# Mutating a Nanobody Against a DUF3793 Family Protein

The target is a DUF3793 family protein from Atopobiaceae, and the binder is a nanobody. Residues are numbered sequentially along each chain as shown.

Target sequence: MSGNDALEVRRTFGVLEGCDEAESELCREFAETLVRRASAVICGAKPVALYSWCVRDAREMWPESVLEAKLGELFEVYRAALRDHGLEIEPLHFSRSRVMTMAYRPRLVEDVLSDPRNRAFLARSGYCVDGAEGLVRSMRLRLLAFYQTREKDACTCSKAAAHGFPASSEQGFPHEMGLLFGYPLEDVRGFISGGKATCRGAWISYGDVAKSRRRFEALSRIERECRGRYRAGATLGALLESA

Starting nanobody sequence: EVQLQASGGGLVQAGGSLRLSCAASGRTDDSDTYAWFRQAPGKEREFVTAINWLFGSTSYTDSVKGRFTISRDNAKNTVYLEMNSLKPEDTAVYYCATSEGVYPFGGFDENAYNYWGQGTQVTVSS

A model of the two together, with the target as the first chain:
Amino acid sequence: MSGNDALEVRRTFGVLEGCDEAESELCREFAETLVRRASAVICGAKPVALYSWCVRDAREMWPESVLEAKLGELFEVYRAALRDHGLEIEPLHFSRSRVMTMAYRPRLVEDVLSDPRNRAFLARSGYCVDGAEGLVRSMRLRLLAFYQTREKDACTCSKAAAHGFPASSEQGFPHEMGLLFGYPLEDVRGFISGGKATCRGAWISYGDVAKSRRRFEALSRIERECRGRYRAGATLGALLESA
Amino acid sequence: EVQLQASGGGLVQAGGSLRLSCAASGRTDDSDTYAWFRQAPGKEREFVTAINWLFGSTSYTDSVKGRFTISRDNAKNTVYLEMNSLKPEDTAVYYCATSEGVYPFGGFDENAYNYWGQGTQVTVSS
């Protein structure tokens, strides 16, 4: 498998040749979704991204056990390759033809922990703050619990009521994770305490408006550039190297 | 590539309720932010509310807090706006919109949204 793993990585990161059509499409969808949903992490602007990858077409093409095996192998190959570029990728949950996926840069997570104010806040909130691995594990457990509860409620509730989500600021979601998504501590605290927002963009700011708008603009520019390069034909590997 | 169809508008007496629906089709994703905007006659289109399922987050403009509730049914790929205690100033065309890059809350700037529905008229009589 190791020789085949290396070949699969080259196919996935570059022009897809020699793969069967269904496997090529699955790899293409994986890479496209990662770029679209985690472009700021790819480009080194955010520590962590969460996204849902819909594999409904593949689910219709393969029986469930075959698809799960292919997804498992795909994630193993991608994980190994992406690590060489400082990016970790983990499937959190597979349900209803969706793979809840976390992409993160351990070095940027360490940067979050390097600020003693962030570390104290996260520790007080019950997260492991010994290092990036422990922090991510703590976060993953809370996210998994949150999504599993929602999956269970959605199945039960959809037969009785037409609501997909509870109201804002409901139980379960750990808003402290805003630090891991790259939000400033002031804004994470402001949101949790129900303070008065000063402006809104990619997140809600409770601080200086001009500074916040510059941060929103910078993030938006990075995401557009990353996605634009991919649409113009850059490989995922090329995007990672320019970070 | 994403198509949005808003429906459920109509005429209602002040104090009444309506439920709007926004059905999404095409290349949709659970990580997308969905929003409702509205445009009253002679006024600029304004943000009303937004939801992002992945983060479990919602936001509301001040004038509708406590009266309006946004929700999403992922199985039906449909976003709802439940409007209660309606006032004449809520009279507007309501548009749903979606954006790929707005985390975890929708932006209040309409230019942050990539895809828009046609809109549905809500009229609240006094």

Every structure and every binding effect described here was computed from models, not measured, and should be read as a prediction.

## Step 1: Asp32Gln

The first mutation, Asp32Gln, changed a residue in CDR1, the nanobody's first binding loop. It was expected to hurt binding badly, so the parent sequence stayed as it was. In the parent, the binder's Asp32 formed a salt bridge with the target's Arg37. The model could not place the glutamine variant reliably, so no replacement contact can be described. A likely reason for the loss is charge: glutamine is polar but neutral, and cannot form a salt bridge with an arginine.

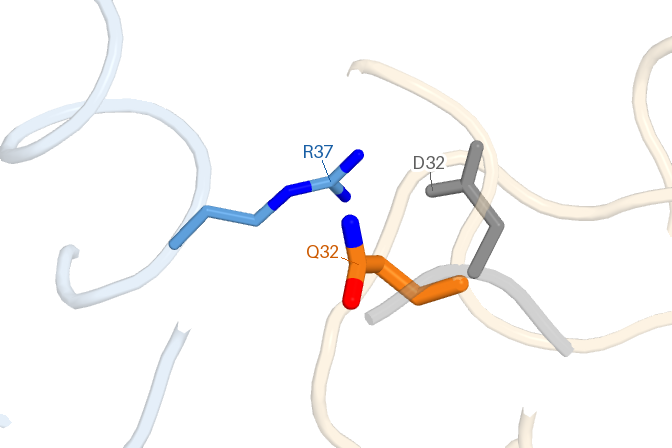
Asp32Gln laid onto the earlier design's pose, with the old side chain in gray, the new one in orange and the target's Arg37 in blue. Dashes in these pictures mark polar contacts in a single prediction; the text counts only contacts that most of the models share.

## Step 2: Gly56Tyr/Pro104Leu

This step paired Gly56Tyr in CDR2 with Pro104Leu in CDR3. The predicted effect was strongly positive, and the double mutant became the parent sequence. Gly56 had made only glancing contact with the target, whereas Tyr56 packed against Phe146, Tyr147, Arg150 and Phe165. Pro104 had packed on Tyr183 and Trp203. Leu104 instead packed among Phe173, His175, Phe181 and Tyr183, and its backbone hydrogen-bonded to Tyr183. The binder also shifted, and its Trp53 lost contacts with Met100 and Arg150. Larger nonpolar contact surfaces probably contributed, but the pair was tested together, so the gain cannot be divided between them.

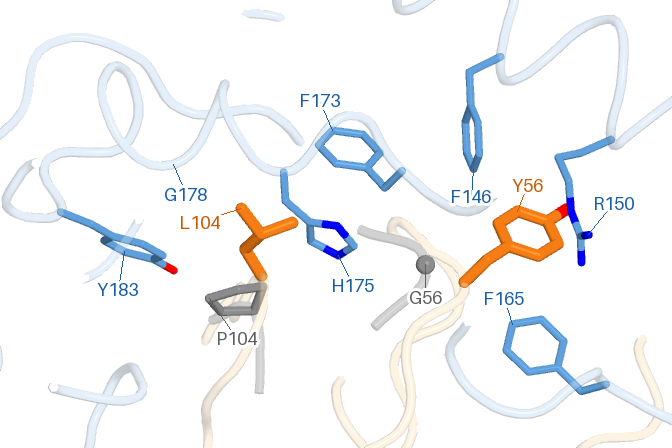
Gly56Tyr and Pro104Leu beside target residues Phe146, Arg150, Phe165, Phe173, His175, Gly178 and Tyr183.

## Step 3: Tyr56Asp

Tyr56Asp returned to the CDR2 position just changed. The modelled interface deteriorated, and Tyr56 was retained. Of the tyrosine's partners, Asp56 kept only Phe146. The pose moved as well: the binder's Ile51 and Thr58 both lost their packing on Phe165, although Trp53 regained Arg150 and Leu54 gained Tyr147. A small, charged side chain is probably a poor substitute for an aromatic ring beside phenylalanines, and no salt bridge to the nearby Arg150 appeared in compensation.

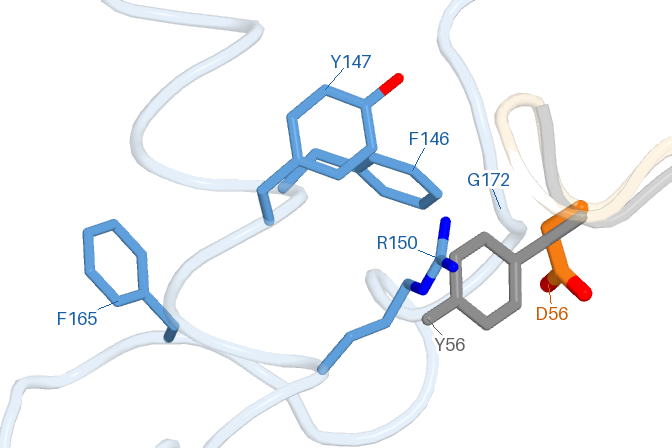
Tyr56Asp beside target residues Phe146, Tyr147, Arg150, Phe165 and Gly172.

## Step 4: Tyr56Gly

The same position was then stripped of its side chain by Tyr56Gly. Again the predicted effect was negative, and the parent sequence did not change. Gly56 was left with only marginal contact with Phe146. Neighboring binder residues recovered something, with Trp53 contacting Arg150 and Phe55 packing on Leu50, but evidently not enough. The simplest inference is that the tyrosine's bulk was useful here, since glycine has no side chain with which to cover this surface.

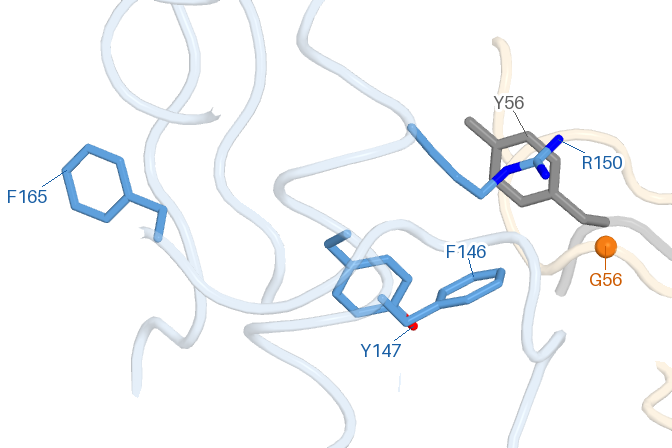
Tyr56Gly beside target residues Phe146, Tyr147, Arg150 and Phe165.

## Step 5: Ser57Val/Thr58Trp

Two neighboring CDR2 mutations, Ser57Val and Thr58Trp, were made together. They were expected to hurt binding severely, and neither was carried forward. Val57 actually gained contacts, packing on Ala167 and Ser168 and forming a backbone-to-backbone hydrogen bond with Ala167. Trp58, however, exchanged Thr58's packing on Phe165 for packing on Phe191. The binder shifted, and in CDR1 the salt bridges from Asp29 to Arg37 and from Asp30 to Arg98 disappeared. Losing those charge pairs may explain the damage, but the step does not show which mutation caused it.

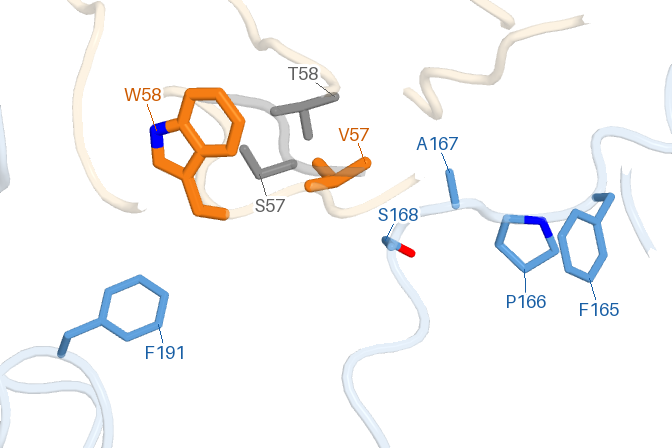
Ser57Val and Thr58Trp beside target residues Phe165, Pro166, Ala167, Ser168 and Phe191.

## Step 6: Ala112Leu

Ala112Leu enlarged a side chain late in CDR3. The modelled interface improved, and Leu112 joined the parent sequence. Ala112 had made no lasting contact with the target, while Leu112 packed on Ala202. Nearby, the binder's Gly107 gained a backbone-to-backbone hydrogen bond with Ala202, although Phe105 lost a similar bond with Ile204 and Leu104 lost His175. The benefit plausibly came from a larger nonpolar side chain reaching a nonpolar neighbor that alanine could not.

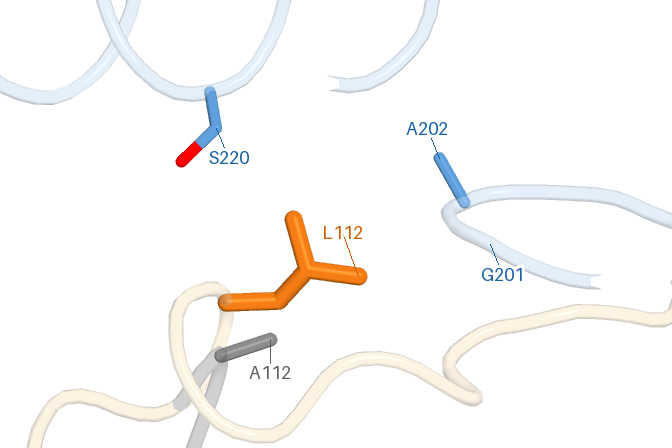
Ala112Leu beside target residues Gly201, Ala202 and Ser220.

## Step 7: Asp109Thr

Asp109Thr replaced a charged CDR3 residue with a neutral one. The predicted effect was neutral, and the parent sequence kept its aspartate. That is surprising, because Asp109 had formed a salt bridge with Arg213 and packed on Gly201, whereas Thr109 only brushed Arg200 and Gly201. One change might have offset the loss: the binder's Lys65 no longer sat close to the like-charged Arg200. Otherwise the contacts do not explain the result.

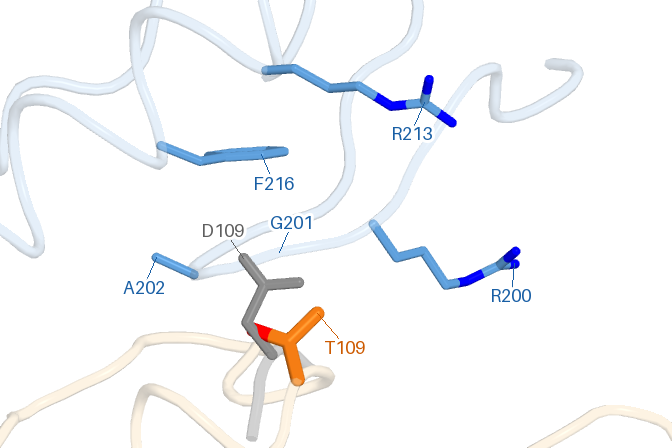
Asp109Thr beside target residues Arg200, Gly201, Ala202, Arg213 and Phe216.

## Step 8: Leu112Tyr/Tyr115Trp

Leu112Tyr and Tyr115Trp, both in CDR3, were tried as a pair. The predicted effect was negative, so Leu112 and Tyr115 remained. Judged by its own contacts, Tyr112 looked good: it packed on Gly201 and Ala202, and its side chain hydrogen-bonded to the backbone of Ala202. Residue 115 had no lasting contact before or after. Elsewhere, Gly107 lost its backbone hydrogen bond with Ala202, and Phe105 exchanged His175 for Tyr183. These mixed changes do not clearly account for the decline, nor do they assign it to either mutation.

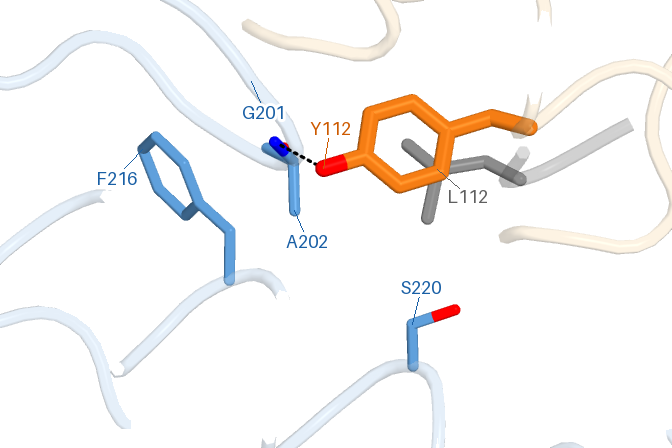
Leu112Tyr beside target residues Gly201, Ala202, Phe216 and Ser220.

## Step 9: Val102Asn

In CDR3, Val102Asn exchanged a nonpolar side chain for a polar, uncharged one. It was expected to help, and Asn102 entered the parent sequence. Its own contacts hardly explain why: Val102 had lightly touched Arg37, Lys46 and Leu50, and Asn102 lightly touched Lys46, Leu50 and Tyr51. The clearer changes were in CDR1, where Asp29 moved its salt bridge from Arg37 to Arg56, and Asp30 gave up Arg98 for a backbone hydrogen bond to Arg37 and packing on Cys54. Asparagine's polarity may suit this partly charged setting better than valine.

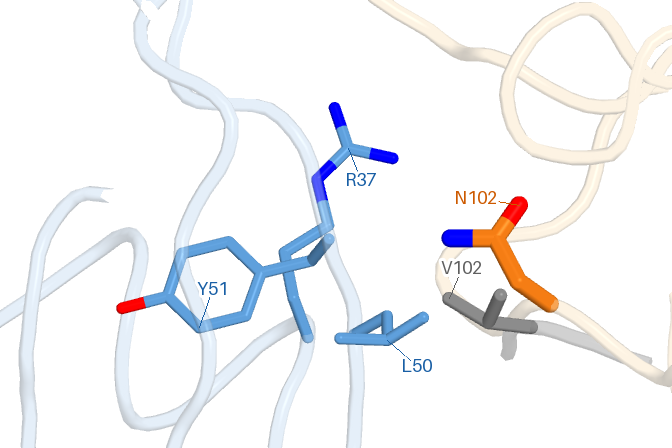
Val102Asn beside target residues Arg37, Leu50 and Tyr51.

## Step 10: Tyr56Val/Leu112Ala

This step combined Tyr56Val in CDR2 with Leu112Ala in CDR3, the latter undoing an earlier change. The modelled interface deteriorated sharply, and the parent sequence was kept. Val56 still packed on Phe146 and Phe165 and added Phe173, but lost Tyr147 and Arg150. Ala112 lost the packing on Ala202. The pose shifted, and Asp29's salt bridge with Arg56 vanished. Both substitutions reduced nonpolar bulk, a reasonable explanation, though their separate shares are unknown.

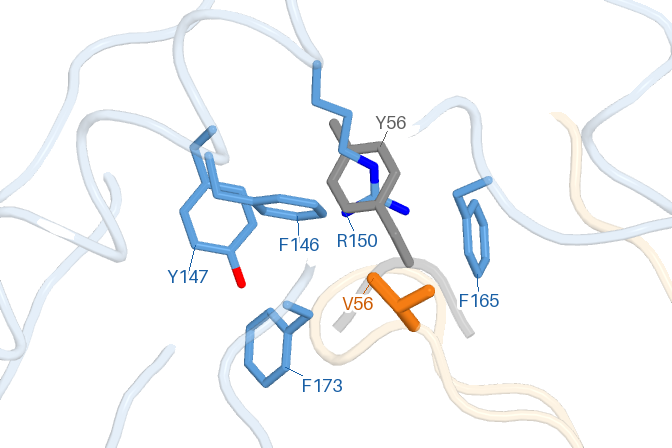
Tyr56Val beside target residues Phe146, Tyr147, Arg150, Phe165 and Phe173.

## Step 11: Asn102Arg

Asn102Arg placed a positive charge at the CDR3 position altered two steps earlier. It was expected to hurt, and Asn102 stayed. Yet Arg102 made more of its own contacts than asparagine had, packing on Arg37 and Tyr51 while its side chain hydrogen-bonded to the backbones of Arg37 and Leu50. The probable cost was electrostatic, since the new arginine sat close to the target's like-charged Arg37. More contact, then, did not mean a better predicted interface.

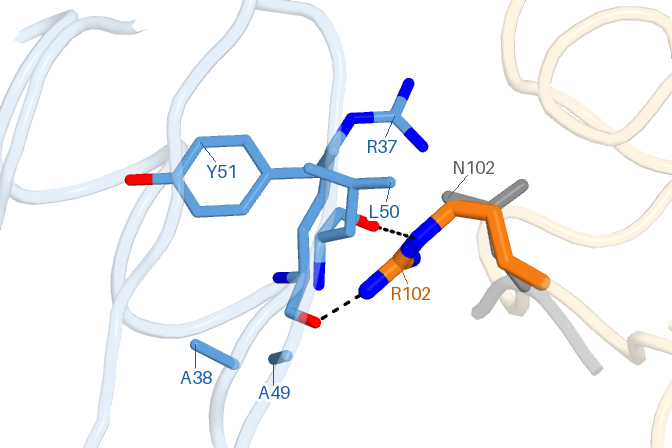
Asn102Arg beside target residues Arg37, Ala38, Ala49, Leu50 and Tyr51.

## Step 12: Thr58Ile/Tyr103Lys

Thr58Ile in CDR2 was joined with Tyr103Lys in CDR3. The predicted effect was strongly negative, and both original residues were kept. Ile58 still packed on Phe165, as Thr58 had. At position 103 much more was lost: Tyr103 had packed on Ala202 and Glu223 and hydrogen-bonded to Glu223, while Lys103 merely grazed Tyr183 and Ala202. Despite its opposite charge, the lysine made no modelled contact with Glu223. The loss of tyrosine's contacts is the likelier cause, but the pairing leaves this unproven.

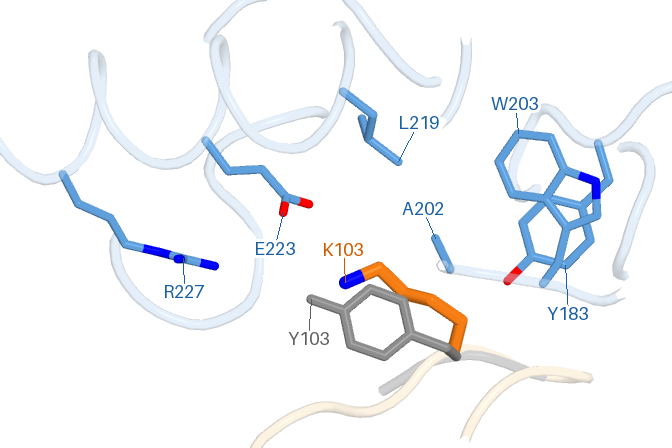
Tyr103Lys beside target residues Tyr183, Ala202, Trp203, Leu219, Glu223 and Arg227.

## Step 13: Gly106Leu

Gly106Leu added a bulky side chain in the middle of CDR3. It was expected to hurt binding badly, and the glycine was retained. Gly106 had lain lightly against Gly201, Ala202 and Trp203, but Leu106 only skimmed Ile204. The whole pose shifted, and Asp29 lost its salt bridge with Arg56, although Asp30 regained one with Arg98. Leucine's size was probably hard to accommodate at this point.

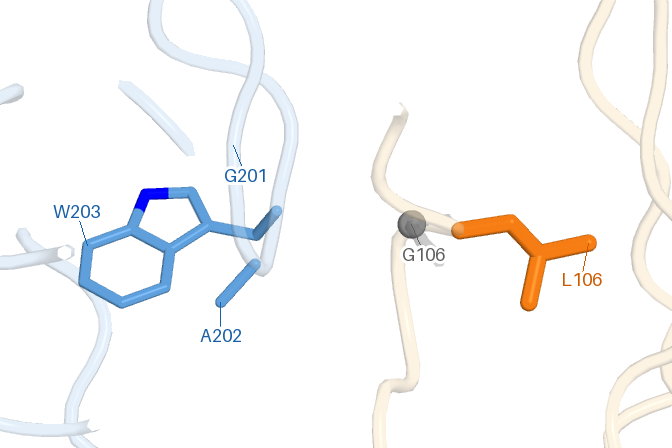
Gly106Leu beside target residues Gly201, Ala202 and Trp203.

## Step 14: Trp53Met/Phe55Trp

Two CDR2 aromatics were changed together, by Trp53Met and Phe55Trp. The modelled interface deteriorated greatly, leaving the parent sequence in place. Trp53 had packed on Phe165, and Met53 found no lasting contact. Trp55, by contrast, kept Phe173 and Phe181 and added Leu50. The contacts therefore point toward the lost aromatic ring at position 53, but without the single mutants that remains an inference.

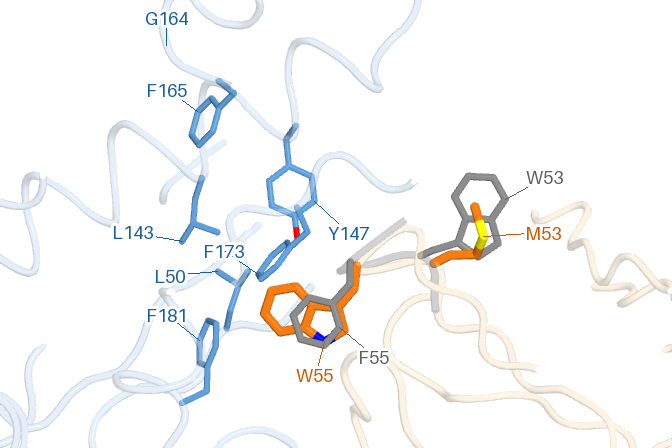
Trp53Met and Phe55Trp beside target residues Leu50, Leu143, Tyr147, Gly164, Phe165, Phe173 and Phe181.

## Step 15: Phe55Ile

Phe55Ile tested position 55 in CDR2 alone. The predicted effect was negative, and Phe55 was kept. Ile55 held its packing on Phe173 but lost Phe181. Surrounding contacts also weakened, with Tyr56 leaving Tyr147 and Leu104 leaving His175. Isoleucine is nonpolar but smaller than phenylalanine and has no aromatic ring, which may be why it covered less of this surface.

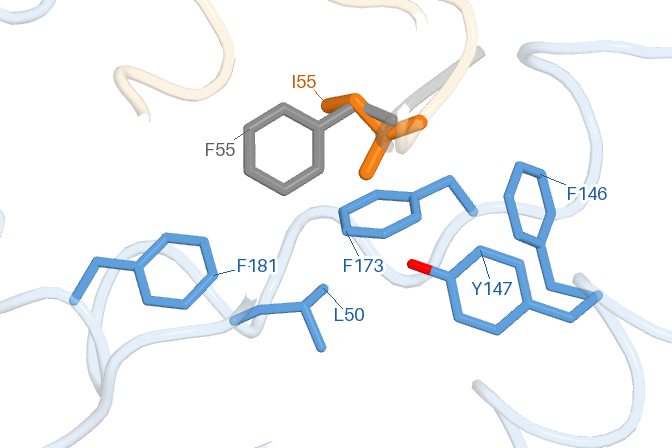
Phe55Ile beside target residues Leu50, Phe146, Tyr147, Phe173 and Phe181.

## The Final Design

The best design was the parent sequence standing since step 9, which carries Gly56Tyr, Pro104Leu, Ala112Leu and Val102Asn. Its predicted binding was far better than that of the starting nanobody, and its interface was modelled with confidence.

Final nanobody sequence: EVQLQASGGGLVQAGGSLRLSCAASGRTDDSDTYAWFRQAPGKEREFVTAINWLFYSTSYTDSVKGRFTISRDNAKNTVYLEMNSLKPEDTAVYYCATSEGNYLFGGFDENLYNYWGQGTQVTVSS

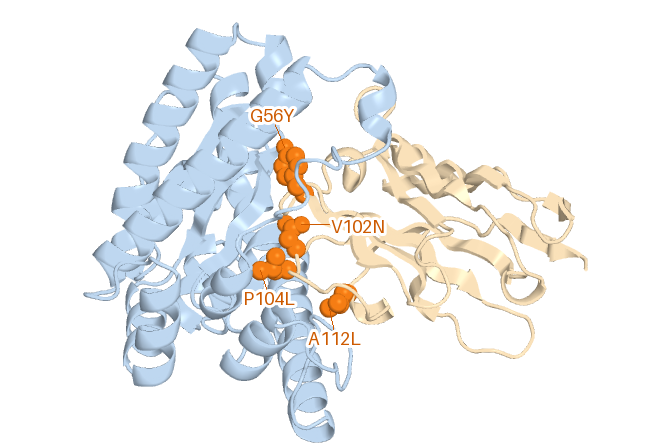
The whole final complex, with the target in pale blue, the binder in pale orange and the side chains that differ from the start as orange spheres.

## What This Target Wants from a Binder

The predictions favor negative charge in CDR1, where the binder's Asp29, Asp30 and Asp32 face the target's Arg36, Arg37, Arg56 and Arg98. Only Asp32 was tested directly, and neutralizing it was expected to be costly. Glu100 in CDR3 plays a similar part against Arg36.

In CDR2, they favor broad, nonpolar or aromatic side chains against Phe146, Phe165, Phe173 and Phe181. Tyrosine at 56 is the best supported, since aspartate and glycine each did worse alone. Phenylalanine at 55 was preferred to isoleucine. Keeping Trp53 and Thr58 also looks wise, though both were changed only in pairs.

In CDR3, the predictions favor leucine at 112, a neutral polar residue at 102 and glycine at 106. Tyr103 and Leu104 make extensive modelled contacts, but neither was tested alone. Position 109 appears tolerant, at least of threonine.

What to avoid follows from this: added positive charge near the arginines, small or charged replacements at position 56, and bulk at position 106. Contacts alone are an imperfect guide, because some variants gained them and were still predicted to bind less well.